Designing a helical minibinder against RadA

A surface built from strands and loops poses an awkward chemical problem: greasy side chains lie among charges and exposed backbone, and a binder must cover the former without leaving the latter short of partners. Here that surface belongs to the bacterial DNA repair protein RadA, and the binder is a 63-residue helical miniprotein. All structures and outcomes are computed rather than measured, each effect coming from a comparison of predicted interfaces.

Target sequence: MEESGLKEVANPSGLFLEKRASAVPGSVVCACLEGNRPLLVEMQALVARTPYGMPRRTAVGFDYNRVNMLLAILEKRLGMDFGTQDVYVNVVGGARVTEPAADLAVIAAIVSSYRNKPIMPGILAVGEVGLTGEVRRVGFVERRIKEAQNLGFQKFVIPSGNLSAKDASAGVIQVNTVEEALAVFFEK

Starting binder: QEDEYEEALAALREAAREAEEAKGHGDEAFDEAISSLFRKAFRLLARLNARAARDRARRRRHQ

A model of the two together, with the target as the first chain:
């Protein structure tokens, strides 16, 4: 048996993620899964005033119906109004993200664009968001964090209870609600 | 400037319309091309928004 002590880096995460988390509003990195392996993926959202007609909702690389659900949660929990706002969501690099664990990152991207404020540099998020705004536990959290650390991220917003206190490293921030997560993302 | 911002927004709405029409095609190469258009539009609008925010902050400091 033994895993070799030195392994060539064959991590495909770099194919879908620009080197530095951008200081651009609307950009958030998620530690997604490709099969059973973690993959860092940049999610982009743009919220723009609807000039005329019905507001557009467009998602590429992410489920359109989940975007609409997340907008409803933001409207109810945060009082945001998307009735006159187009919302565009894009997964950078042509990746397709199908897991609910990306919910929290998509919400952060949408709110970042809505506020025209970038999130804190070097931070990422993973978590499913339920209809009442609760942040739900996701699988493989330790692996997702390890991959992100290997790529230089230092802070991680994850669901409360996904790691025990003994297993939580510095920079892990556990949250129960979407409001709590957003407070961390936009901390001065 | 406003004209530059309006042009960028119009380009994004057009790219979004094309992406919505493409959803029925199932062509990965086509989906990637549309994603590239979104990424370019995002970068441009984000740059224009950041410039405007810096200009507002500068004016407040010179009062």

The starting binder has no reliable placement on RadA. Each candidate is made from the running best and compared with it, and only helpful candidates are carried forward. Substitutions always refer to the binder.

1. R43Q+A46M+A53Y is predicted to be helpful and becomes the running best. The binder now takes a definite position, with its second helix against RadA. Binder Gln43 hydrogen-bonds to target Gln44, binder Met46 lies against target Gly26 and Gln44, and binder Tyr53 covers target Pro25 and Pro118. Longer side chains reach where alanine cannot, and aromatic rings pair well with proline, though no substitution earns the credit alone.

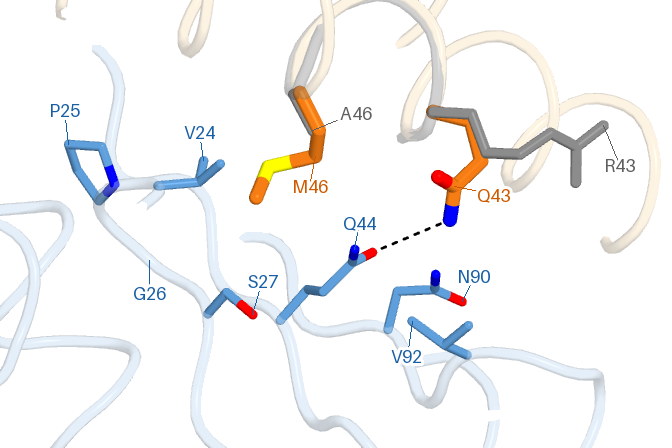
A46M and R43Q near target Gly26 and Gln44, with the old binder laid onto the new pose; old side chains are gray, new ones orange and target residues blue. In every panel, a dashed line is a polar contact in that particular model; the description keeps to bonds found in a majority of the models.

2. F38M+R56Y is predicted to be very harmful. Binder Phe38 had rested on target Thr58, Val60, Tyr88 and Asn90, while binder Arg56 only grazed target Asn116. The candidate cannot be placed reliably, and losing a broad ring from the strands is the likelier cause.

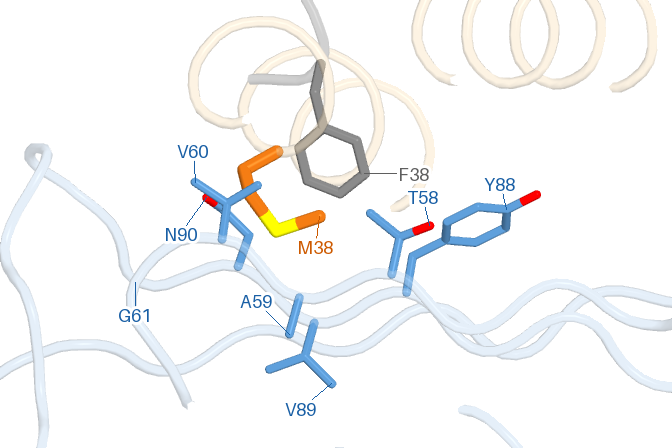
F38M laid onto the earlier pose, near target Thr58, Val60, Tyr88 and Asn90.

3. For F38M+F42H+Q43N the prediction is also very harmful, and no dependable pose remains. Besides removing the binder's Phe38 ring, it puts a polar histidine where binder Phe42 covered target Gln44, Ala45, Leu46, Tyr88 and Asn90. It also shortens the amide that reached target Gln44. Any of these could contribute.

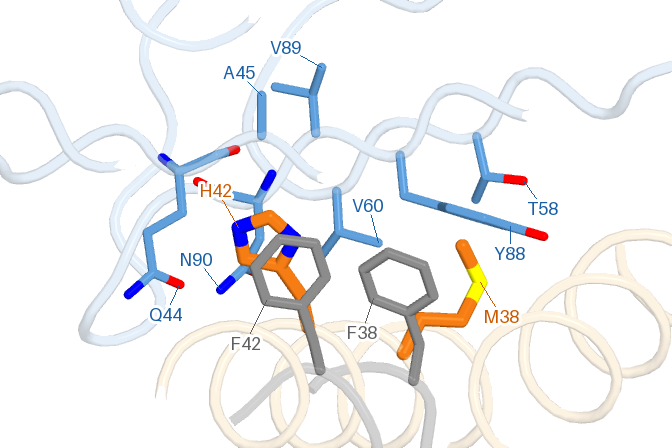
F42H and F38M on the earlier pose, with target Gln44, Val60, Tyr88 and Asn90.

4. L12I+R56K is predicted to be very harmful, leaving the placement uncertain. Binder Leu12, on the first helix, had leaned on target Tyr88. Isoleucine branches closer to the backbone and may fit there poorly, although the change to lysine near target Asn116 cannot be excluded.

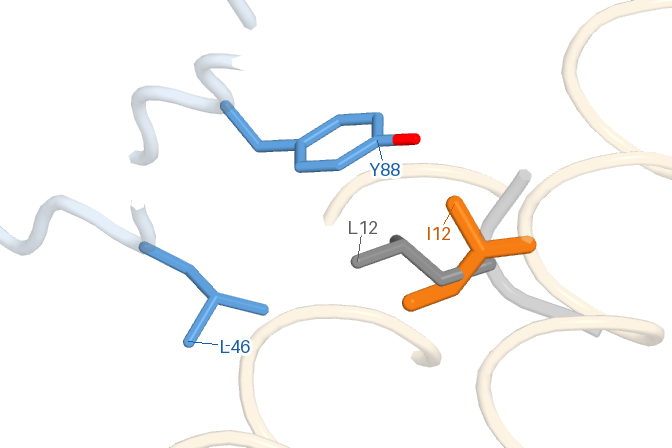
L12I on the earlier pose, beside target Leu46 and Tyr88.

5. Y5F+F38Y comes out as very harmful in the prediction, again without a settled pose. Binder Tyr5 had only brushed target Leu46, so suspicion falls on position 38, where an added hydroxyl might crowd the strands or be buried without a partner.

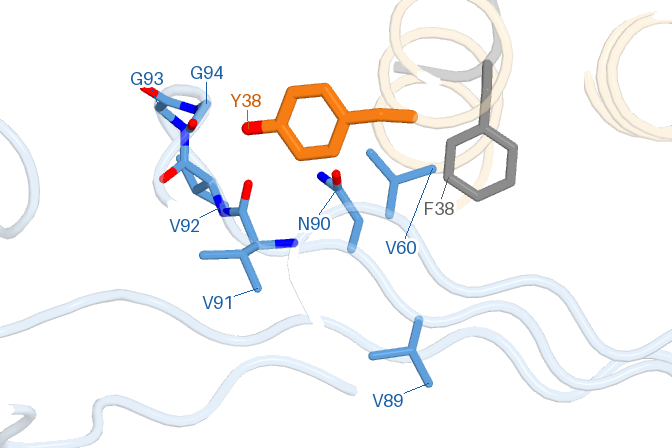
F38Y on the earlier pose, near target Val60, Asn90 and Val91.

6. R39Q+F42M is predicted to be helpful, and both substitutions are kept. Binder residue 39 moves its contact from target Gly94 to Val60. Binder Met42 meets the same residues as the phenylalanine did, perhaps moulding to them more easily. The pair gains even though binder Leu9 loses touch with target Ala48.

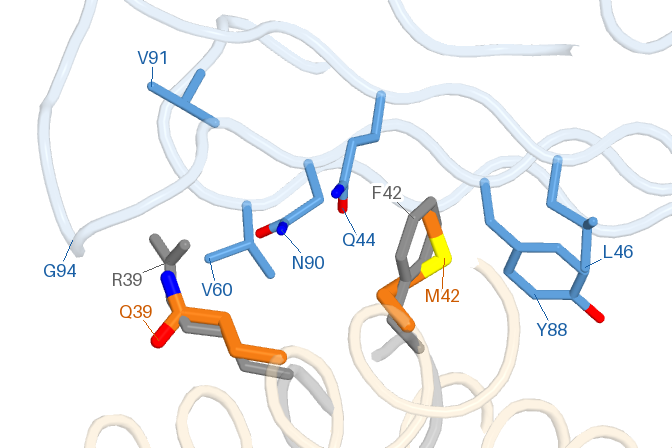
F42M and R39Q among target Gln44, Leu46, Val60, Asn90 and Gly94.

7. A very harmful effect is predicted for E7R+R13L+E20D+M42F, which has no trustworthy pose. Binder Arg13 had formed a salt bridge with target Asp86, hydrogen-bonded to the backbone of target Arg49 and lain against target Pro51. Leucine cannot supply those polar interactions. The reversal at binder position 42 may add to the cost, whereas positions 7 and 20 had little or no contact.

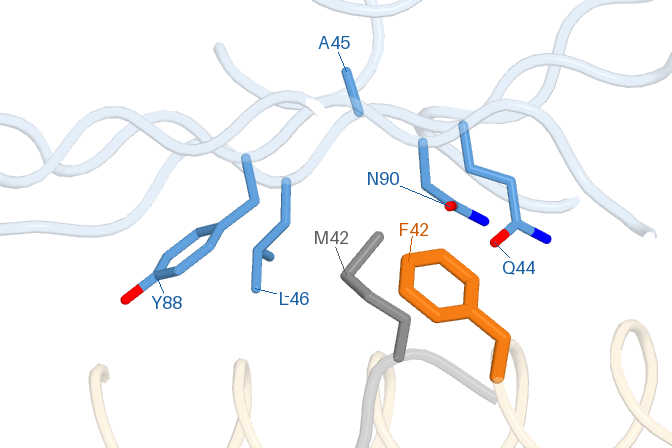
M42F with target Gln44, Ala45, Leu46, Tyr88 and Asn90.

8. E20D+A57Q is predicted to be helpful and is carried forward. Binder Glu20 had only skimmed the target, but the shorter Asp20 forms a salt bridge with target Arg56 and a hydrogen bond with target Thr58. The binder's own Arg56 also gains a hydrogen bond to the backbone of target Asn116. Binder position 57 makes no lasting contact before or after, so a better-placed carboxylate seems the likelier explanation.

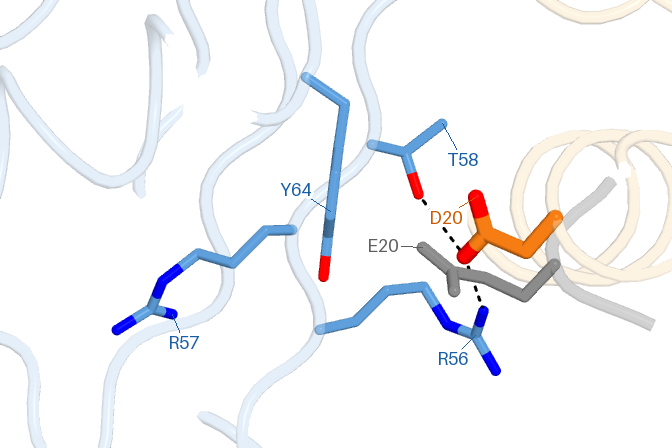
E20D beside target Arg56, Arg57, Thr58 and Tyr64.

9. D20S+Y53R is predicted to be very harmful. Serine gives up the salt bridge to target Arg56 and the bond to target Thr58. Binder Arg53 still reaches target Pro25 and Pro118, but offers them no aromatic ring. The hydrogen bonds from binder Gln43 and Arg56 disappear too, so the losses span both helices.

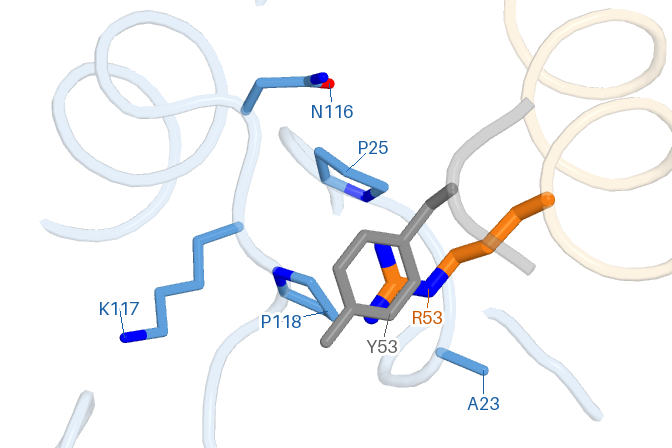
Y53R near target Pro25, Asn116 and Pro118.

10. F30A+R56E is predicted to be harmless, about level with the running best, which stays. Binder position 30 has no steady contact either way. Binder Glu56 loses the backbone hydrogen bond to target Asn116, suggesting that this bond is dispensable.

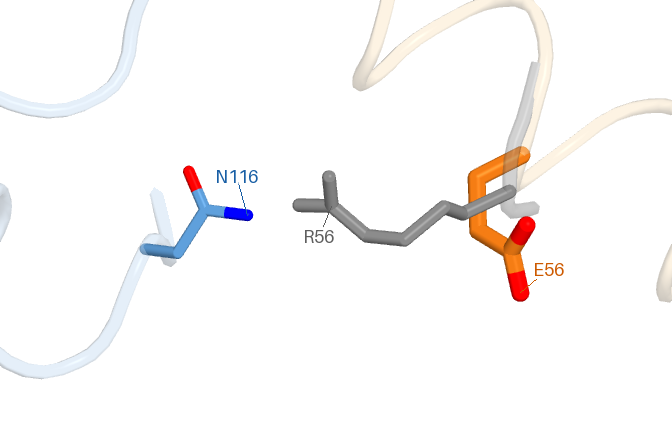
R56E beside target Asn116.

11. With L12D+K23E+Q43D+M46T, the predicted effect is very harmful, and the binder has no clear placement. Carboxylates replace the leucine against target Tyr88, the lysine near target Tyr64 and the amide bonded to target Gln44. Threonine also lacks methionine's reach toward target Val24. Burying charge and losing nonpolar contact are both plausible costs.

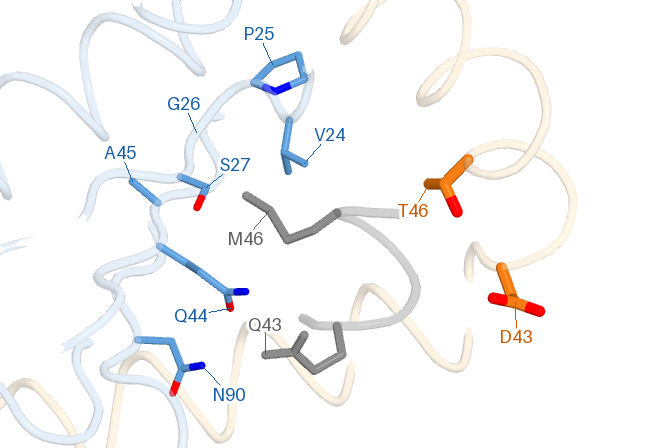
M46T and Q43D on the earlier pose, near target Val24, Gly26 and Gln44.

12. S35T+A50G is predicted to be helpful and gives the new running best. Binder residue 35 grazes target Val60 before and after. Binder Ala50 had rested on target Val24, whereas glycine only brushes target Ala23, Val24 and Pro25. These contacts do not explain the gain.

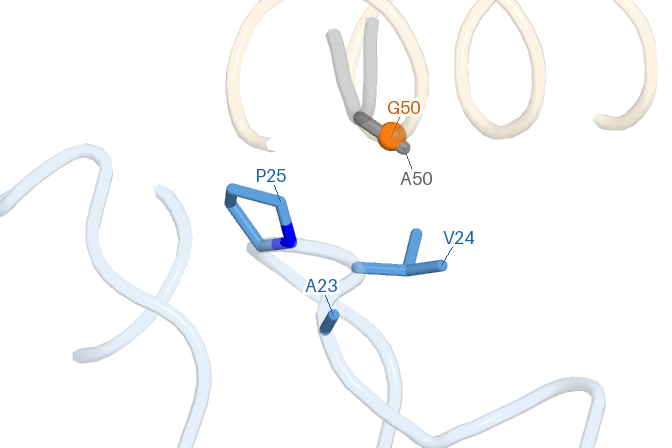
A50G beside target Ala23, Val24 and Pro25.

13. A16F+Q39H+N49F is predicted to be very harmful, with no reliable pose. Binder Ala16 sat against target Thr58 and Tyr88, probably leaving no room for a ring. Binder Gln39 by now hydrogen-bonds to target Asn90 and the backbone of target Val91, a geometry histidine may not match. Binder position 49 also gains bulk near target Pro25.

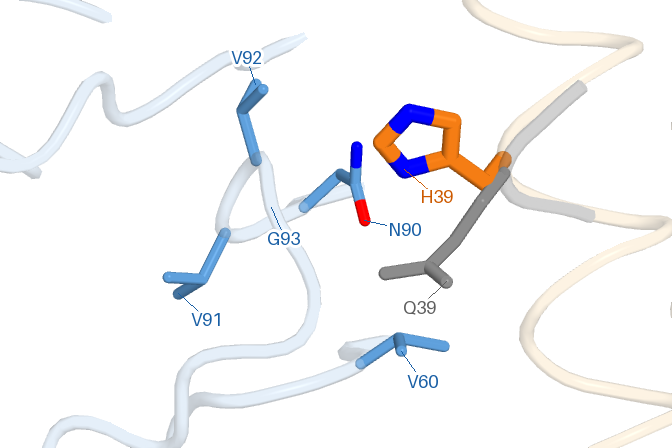
Q39H on the earlier pose, with target Val60, Asn90 and Val91.

14. The prediction for N49I+R56T is very harmful. The binder shifts, and its light contacts from these positions to target Pro25, Leu46 and Asn116 vanish. Binder Met42 leaves target Ala45, and binder Gln43 loses its bond to target Gln44. Why such peripheral changes move the binder is unclear.

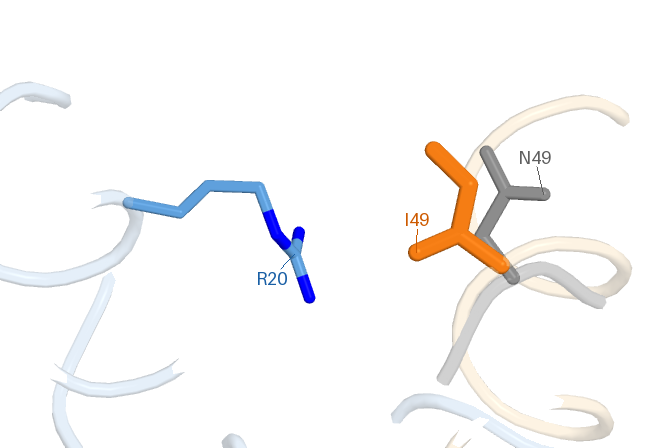
N49I with target Arg20, the old binder laid onto the new pose.

15. L12Q+R13F+A16R+Q43E is predicted to be very harmful, and the placement becomes uncertain. The first helix loses its leucine against target Tyr88 and its arginine paired with target Asp86, while a long cation replaces the snug alanine. The amide facing target Gln44 also becomes an acid, so blame cannot be apportioned.

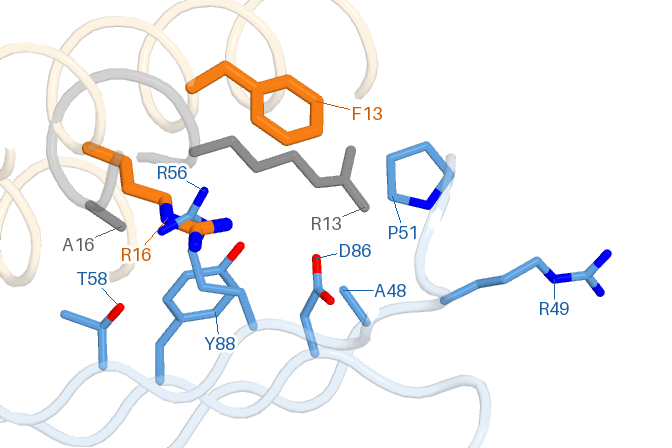
R13F and A16R on the earlier pose, near target Arg49, Pro51, Thr58, Asp86 and Tyr88.

16. Q43A+R47V is likewise predicted to be very harmful, with no convincing pose. Alanine cannot hydrogen-bond to target Gln44, and binder Arg47 had no steady contact. That points to the lost amide, although valine, a poor helix former, could also unsettle the second helix.

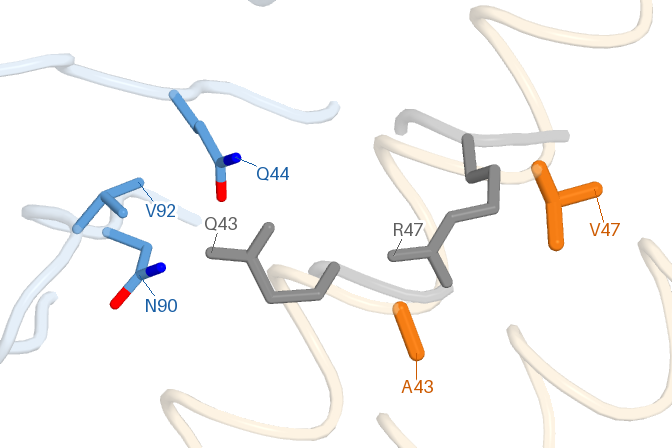
Q43A and R47V on the earlier pose, with target Gln44, Asn90 and Val92.

17. M42L+N49A is predicted to be harmful, though less severely. Binder Leu42 keeps target Leu46 and Asn90 but misses Gln44, Ala45 and Tyr88, perhaps because it is shorter and branched. Binder Ala49 only grazes target Pro25, and binder Gln39 loses its bond to target Val91. Binder Met46 trades target Leu46 for Gly26 and Ser27, which evidently does not compensate.

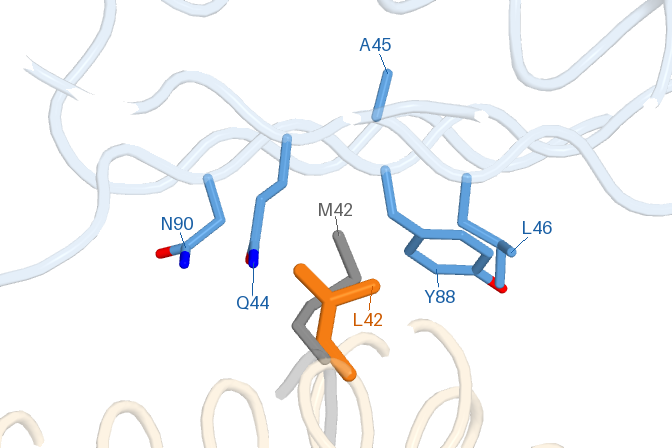
M42L among target Gln44, Ala45, Leu46, Tyr88 and Asn90.

18. A19M+F30A+D31L+N49V is predicted to be helpful and is kept. Binder Met19 reaches target Val60, which alanine did not, and binder Val49 settles against target Pro25, which asparagine only brushed. Binder positions 30 and 31 stay out of contact. Binder Met46 again trades target Leu46 for Gly26 and Ser27, while binder Arg17 and Met42 let go of target Arg56 and Tyr88, respectively. The added nonpolar contact plausibly outweighs those losses.

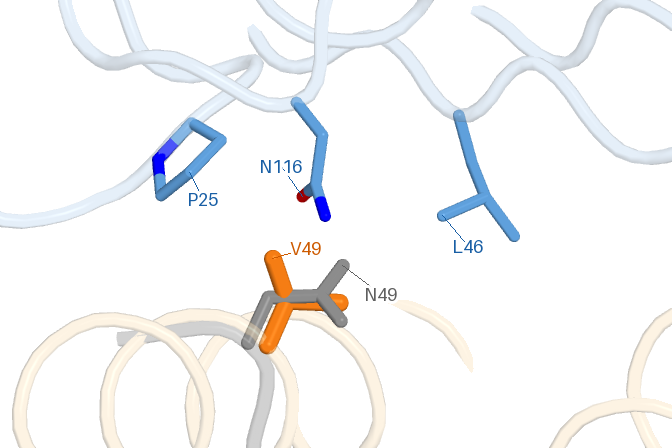
N49V near target Pro25, Leu46 and Asn116.

Candidate 18 is the best overall and is predicted to be far better than the start. It carries A19M+E20D+F30A+D31L+S35T+R39Q+F42M+R43Q+A46M+N49V+A50G+A53Y+A57Q.

Final binder: QEDEYEEALAALREAAREMDEAKGHGDEAALEAITSLFQKAMQLLMRLVGRAYRDRQRRRRHQ

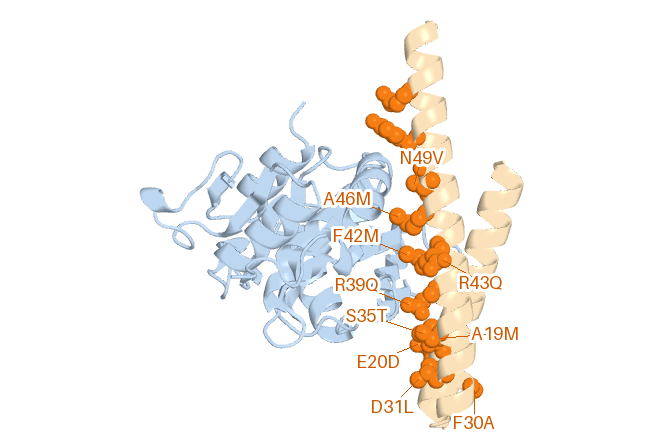
The whole final complex, with the target pale blue, the binder pale orange and side chains that differ from the start as orange spheres.

The predictions favor a binder that covers RadA's strands with well-fitted nonpolar side chains. Binder Leu12, a small Ala16, Met19 and an aromatic Phe38 cover the patch formed by target Thr58, Val60 and Tyr88, while flexible methionines at binder positions 42 and 46 lie against target Gln44. At the loops, binder Val49 and Tyr53 meet target Pro25, with the tyrosine also reaching target Pro118.

Around this core, the favored polar groups are binder Arg13 for target Asp86, binder Asp20 for target Arg56, and binder Gln39 for target Asn90 and the Val91 backbone. Binder Gln43 also seems worth keeping: its hydrogen bond is not among the final contacts, but every candidate that replaces it is predicted to be very harmful.

The predictions disfavor replacing binder Phe38 or Leu12, adding bulk at position 16, shortening the methionines at 42 and 46, and removing the charges at 13 and 20. Because the substitutions come in groups, each of these preferences is an inference, and even a conservative swap needs checking at this interface.